User: The target is orotate phosphoribosyltransferase from Eubacteriales: MKEEMLTIPLERNPSISVNMIPGHYATSHLHRTHYLAVNHLKTSALLAREVARELASPYLSMFPVDTIVCMEETEVIGAYLAAELLKPGLSAKNVGRDIKVVTPILNINKKLTFQTDTLKQINNRNIILLLSSVTGGSTLRAALEALSYYRGKLQGISALFTAYPDRQEQKINSLFTSENLPGYKLYTPAQCPLCKAGQKIDAIIIRDGYMEANY

The starting design is a 66-residue minibinder: NEERIPLYNYLKLLIAILPYLIKKLYNGQKKGDMSKEEIEQLIEQIADVADRIIDVLEEIEEMDKN

How does it sit on the target?

Expert: Its first helix supplies most of the contacts. Binder Tyr10 lies against the target's Ala26 to Ser28 stretch, while binder Leu13, Leu14, Ile17 and Leu21 line a hydrophobic patch that includes target Ile201, Ile204 and Met211. From the second helix, Gln45 meets target Met211, and Arg52 hydrogen-bonds to the backbone of target Ile205. All structures and outcomes here are computed predictions, with no experimental measurement behind them.

User: What does Pro6→Asn do?

Expert: Binder Pro6, early in the first helix, rests on target Pro189 and Cys195. The mutant ranks better and becomes the baseline. Asn6 keeps only the Pro189 contact, and the binder shifts: its Asp48 and Glu58 form salt bridges with target Arg207 and Lys110, respectively, while its Arg52 loses the backbone hydrogen bond. Removing the rigid proline may let the helices settle more favorably.

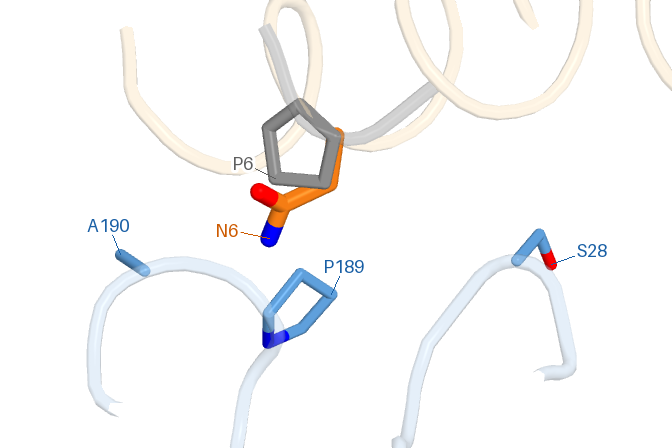
Pro6→Asn near target Pro189 and Ala190, with the old binder laid onto the new pose, the old side chain gray, the new one orange and target residues blue. Each close-up shows one of several predicted models, with close polar atoms joined by dashes; the text counts only contacts that most of the models share.

User: What about Ile17→Val?

Expert: In the baseline, binder Ile17 touches target Ile204 and Ala213. This substitution ranks worse, so isoleucine stays. Valine reaches Ala213 but not Ile204, which suggests that being one carbon shorter leaves the hydrophobic patch less well covered. A new hydrogen bond from binder Tyr20 to target Asn214 apparently does not compensate.

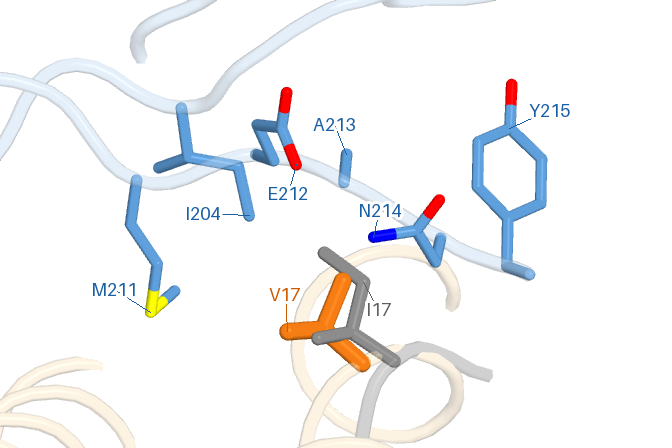
Ile17→Val beside target Ile204, Met211 and Ala213.

User: And Asp48→Ala?

Expert: Asp48, on the binder's second helix, lies against target Ile206 and forms the salt bridge with target Arg207. The ranking is essentially unchanged, and the baseline keeps aspartate. Alanine still touches both residues, and binder Arg52 gains contact with Ile206, so the salt bridge itself seems dispensable.

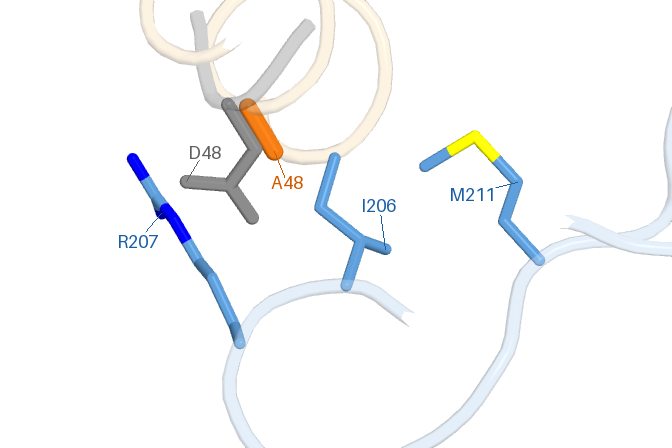
Asp48→Ala with target Ile206 and Arg207.

User: How does Leu14→Phe fare?

Expert: Binder Leu14, in the first helix, only grazes target Ile204. Phenylalanine ranks far worse and is dropped. The prediction cannot place this mutant reliably, so there are no new contacts to interpret. The bulky ring may crowd the interface or disturb the binder's own packing.

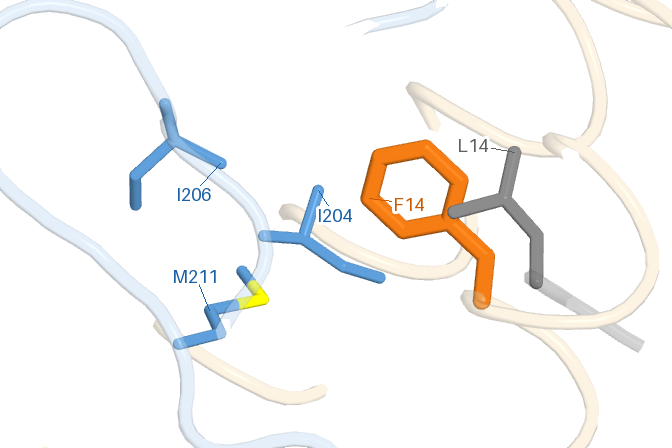
Leu14→Phe near target Ile204, Ile206 and Met211.

User: What happens with Tyr10→Gln?

Expert: Binder Tyr10 sits against target Ala26, Thr27, Ser28 and Ile204. The mutant ranks far worse, leaving the baseline as it is. No dependable bound arrangement emerges. A flexible amide probably cannot replace the broad surface that tyrosine lays across this strand and loop region.

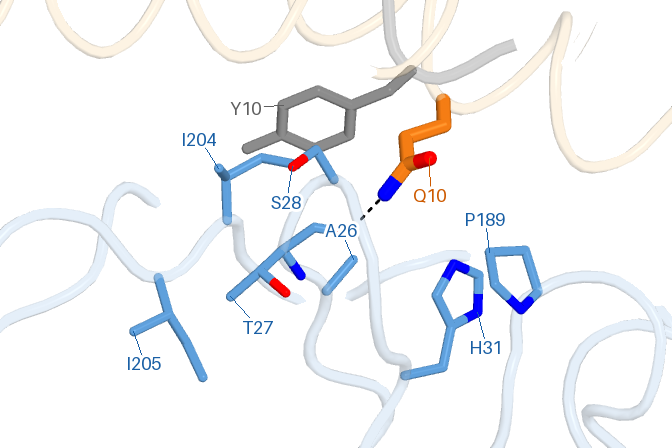
Tyr10→Gln among target Ala26, Thr27, Ser28 and Ile204.

User: What about Leu7→Ser?

Expert: Leu7, in the binder's first helix, brushes target Ser28 and His29. The two versions rank about level, and leucine is retained. Serine has no consistent target partner, and binder Glu59 loses a hydrogen bond to target His29. Position 7 looks peripheral to the interface.

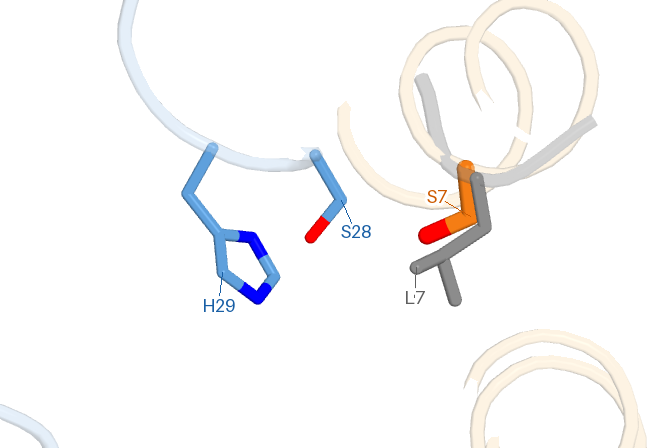
Leu7→Ser next to target Ser28 and His29.

User: How does Leu21→Asn compare?

Expert: Binder Leu21, farther along the first helix, makes only glancing contact with target Met211. Asparagine ranks better and is carried forward alongside Asn6. It rests more fully on Met211. Binder Gln45 and Arg52 also gain contact with target Ile206, and binder Asp48 hydrogen-bonds to the backbone of target Arg207, although binder Tyr10 leaves target Ile204. The compact polar side chain may allow the second helix to sit closer.

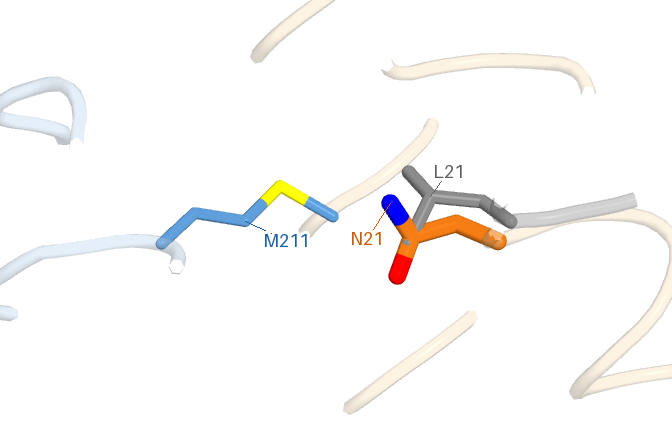
Leu21→Asn beside target Met211.

User: And Glu59→His?

Expert: Glu59, on the binder's second helix, hydrogen-bonds to target His29. With histidine the design ranks worse, so glutamate remains. His59 finds no lasting contact, and binder Tyr10 loses target Ala26. Glutamate's reach and charge may suit His29, though that bond also disappears with Leu7→Ser at no clear cost, so its loss is an incomplete explanation.

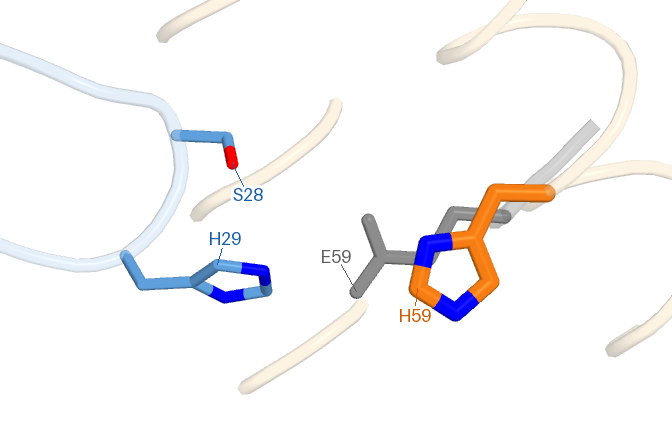
Glu59→His with target Ser28 and His29.

User: What does Tyr20→Gly do?

Expert: Binder Tyr20, in the first helix, leans on target Asn214. This mutant ranks better, and Gly20 joins Asn6 and Asn21 in the baseline. Glycine hardly reaches Asn214, but neighboring binder Asn21 now hydrogen-bonds to that residue and to the backbone of target Glu212 and Ala213. A few contacts lapse, including binder Tyr10 with target Ala26. Removing the ring plausibly makes room for the target's C-terminal segment to approach the Asn21 amide.

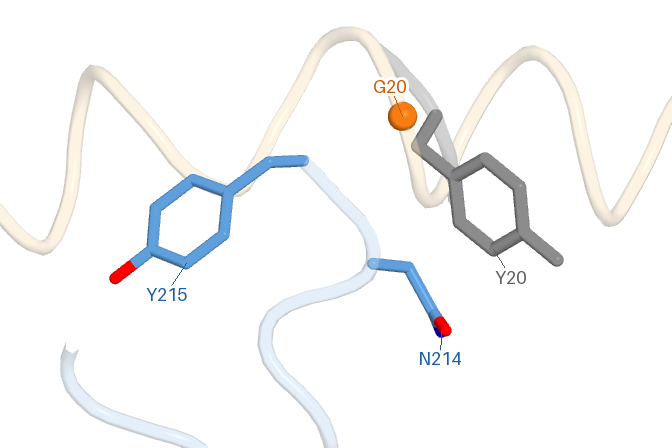
Tyr20→Gly near target Asn214 and Tyr215.

User: What about Gln45→Ile?

Expert: Binder Gln45 spans target Ile206 and Met211 from the second helix. The substitution ranks far worse and is not kept. Isoleucine holds only Met211, and binder Arg52 loses its hydrogen bond to the backbone of target Ile205, which is present in this baseline. Despite the hydrophobic partners, reach and flexibility seem to matter more here than added hydrophobicity.

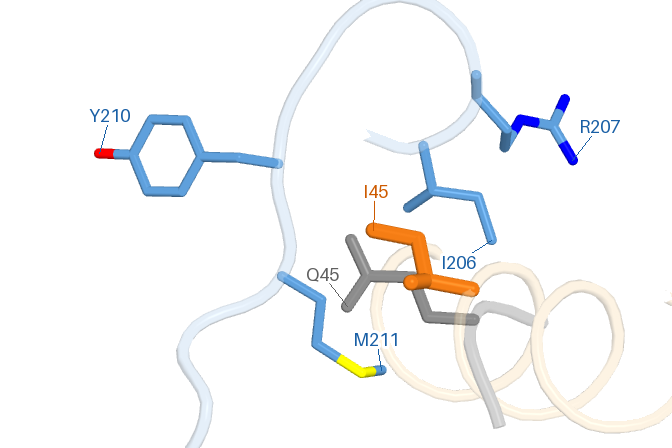
Gln45→Ile beside target Ile206 and Met211.

User: How does Leu13→Gln fare?

Expert: Binder Leu13, in the first helix, nestles against target Ile201 and Ile204. Glutamine ranks far worse, so leucine stays. Gln13 keeps Ile201 and hydrogen-bonds to target Tyr215, but gives up Ile204. The binder moves, taking its Tyr10 off target Thr27 and Ser28 and its Asn6 off target Pro189. Leucine's fit against both isoleucines probably keeps the helix aligned.

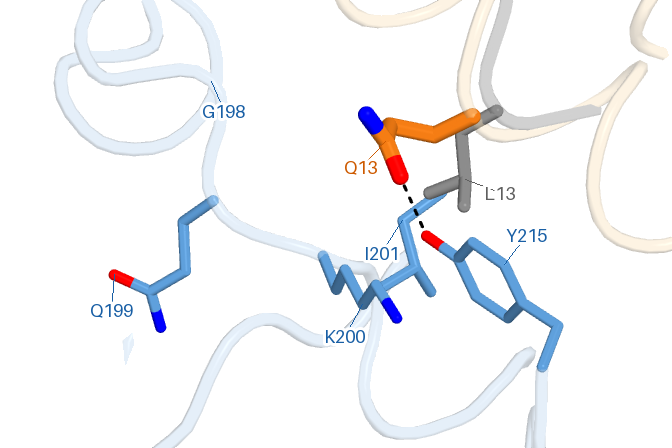
Leu13→Gln near target Ile201 and Tyr215, with the old binder laid onto the new pose.

User: And Tyr10→Leu?

Expert: Binder Tyr10 now contacts target Thr27 and Ser28. The result ranks far worse than the baseline and is set aside. Leucine touches only Ser28, and binder Arg52 loses contact with target Ile206. Hydrophobicity alone appears insufficient without tyrosine's length and flat shape.

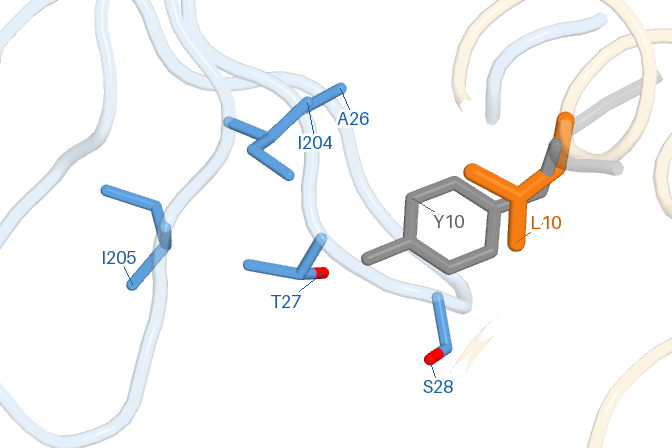
Tyr10→Leu with target Ala26, Thr27 and Ser28.

User: What happens with Leu13→Trp?

Expert: Binder Leu13 again starts against target Ile201 and Ile204. Tryptophan ranks worse and is not adopted. It touches target Gln199, Lys200, Ile201 and Tyr215, and hydrogen-bonds to the backbone of target Gly198 and Gln199. As with glutamine, however, Ile204 is lost and the pose changes, separating binder Asn6 and Tyr10 from their partners. The new contacts seem to repay only part of that displacement.

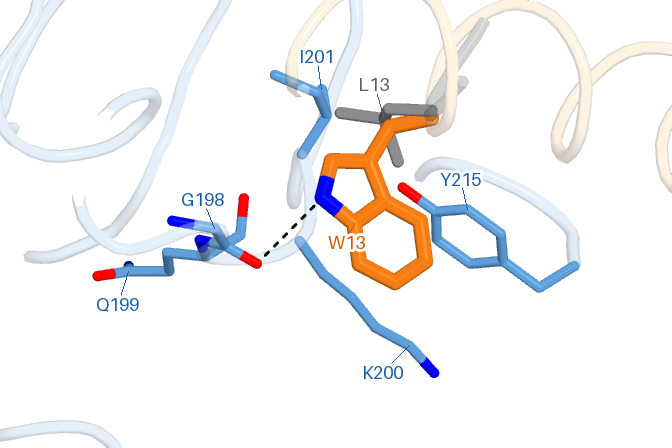
Leu13→Trp near target Gly198 to Ile201 and Tyr215, with the old binder laid onto the new pose.

User: How does Gln45→Val compare?

Expert: Binder Gln45 lies across target Ile206 and Met211. The valine mutant ranks worse, and glutamine is retained. Valine touches target Arg207 and Met211 but, like isoleucine, misses Ile206 and costs binder Arg52 its backbone hydrogen bond. Side chains that branch close to the backbone seem poorly suited here. A new salt bridge from binder Glu44 to target Arg207 may soften the penalty.

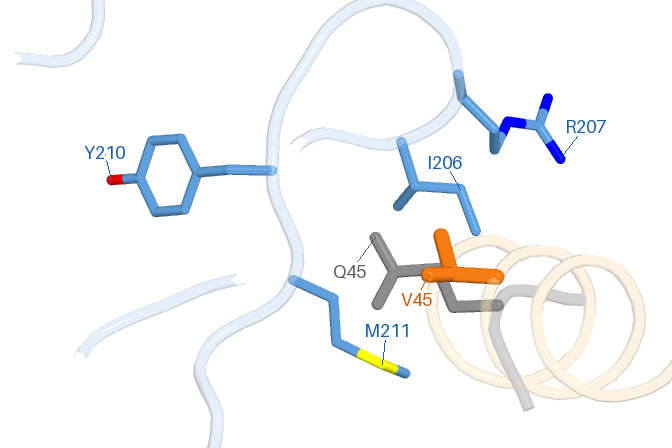
Gln45→Val beside target Ile206, Arg207 and Met211.

User: What does Tyr10→Ala do?

Expert: Binder Tyr10 covers the target's loop residues Thr27 and Ser28. Alanine ranks far worse, and the baseline stands. Only the Ser28 contact survives, although binder Glu59 gains a hydrogen bond to target His29. A methyl group likely leaves much of the ring's space empty.

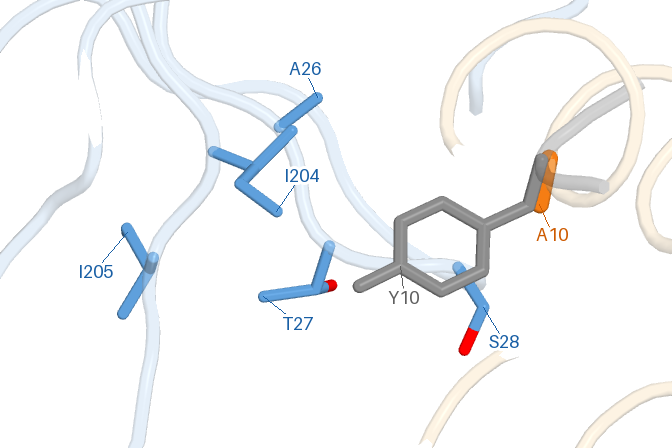
Tyr10→Ala near target Thr27, Ser28 and Ile204.

User: What about Tyr10→His?

Expert: The tyrosine being replaced rests on the same pair, target Thr27 and Ser28. This mutant ranks far worse, so tyrosine stays. Histidine touches both, adds target Ala26 and hydrogen-bonds to the Thr27 backbone, while binder Arg52 loses its bond to target Ile205. The local contacts do not explain so large a drop; tyrosine's larger ring or its hydroxyl may matter.

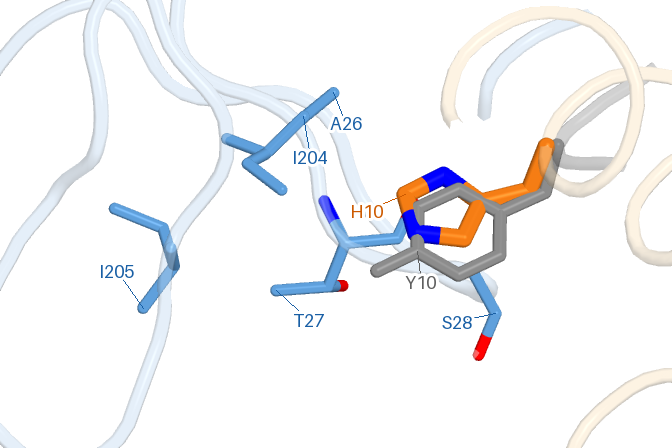
Tyr10→His among target Ala26, Thr27, Ser28 and Ile205.

User: Which design is best overall?

Expert: The one carrying Pro6→Asn + Tyr20→Gly + Leu21→Asn ranks far better than the start, and its interface is predicted with confidence. Its sequence is: NEERINLYNYLKLLIAILPGNIKKLYNGQKKGDMSKEEIEQLIEQIADVADRIIDVLEEIEEMDKN

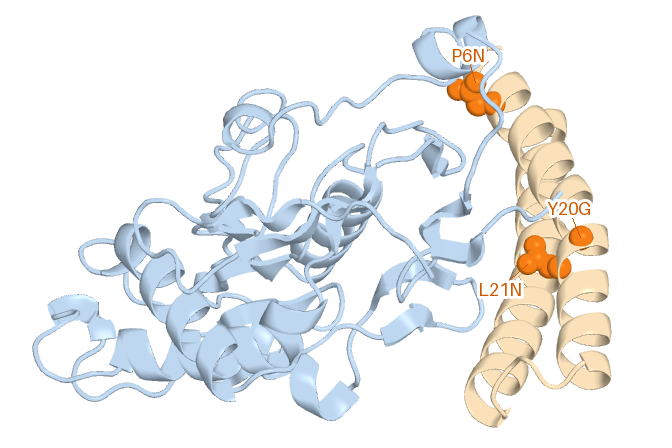
The whole final complex, with the target pale blue, the binder pale orange and the side chains that differ from the start as orange spheres.

User: What does this target want from a binder?

Expert: The predictions favor a first helix with tyrosine at 10 against target Thr27 and Ser28, leucine at 13 on target Ile201 and Ile204, and isoleucine at 17 on target Ile204 and Ala213. Around that core, they prefer asparagine at 6 beside target Pro189, and glycine at 20 with asparagine at 21, whose amide bonds to target Glu212 through Asn214.

On the second helix, they favor a long, flexible glutamine at 45 across target Ile206 and Met211. In the best design, binder Arg52 also bonds to the backbone of target Ile205, binder Val49 touches target Met211, and binder Lys24 and Asp55 form salt bridges with target Glu212 and Lys110, though no mutant tests those positions directly.

Binder positions 7 and 48 tolerate the smaller residues tried. The predictions argue against replacing Tyr10, putting a polar or oversized residue at 13, using phenylalanine at 14, shortening Ile17, placing a beta-branched residue at 45, or swapping Glu59 for histidine.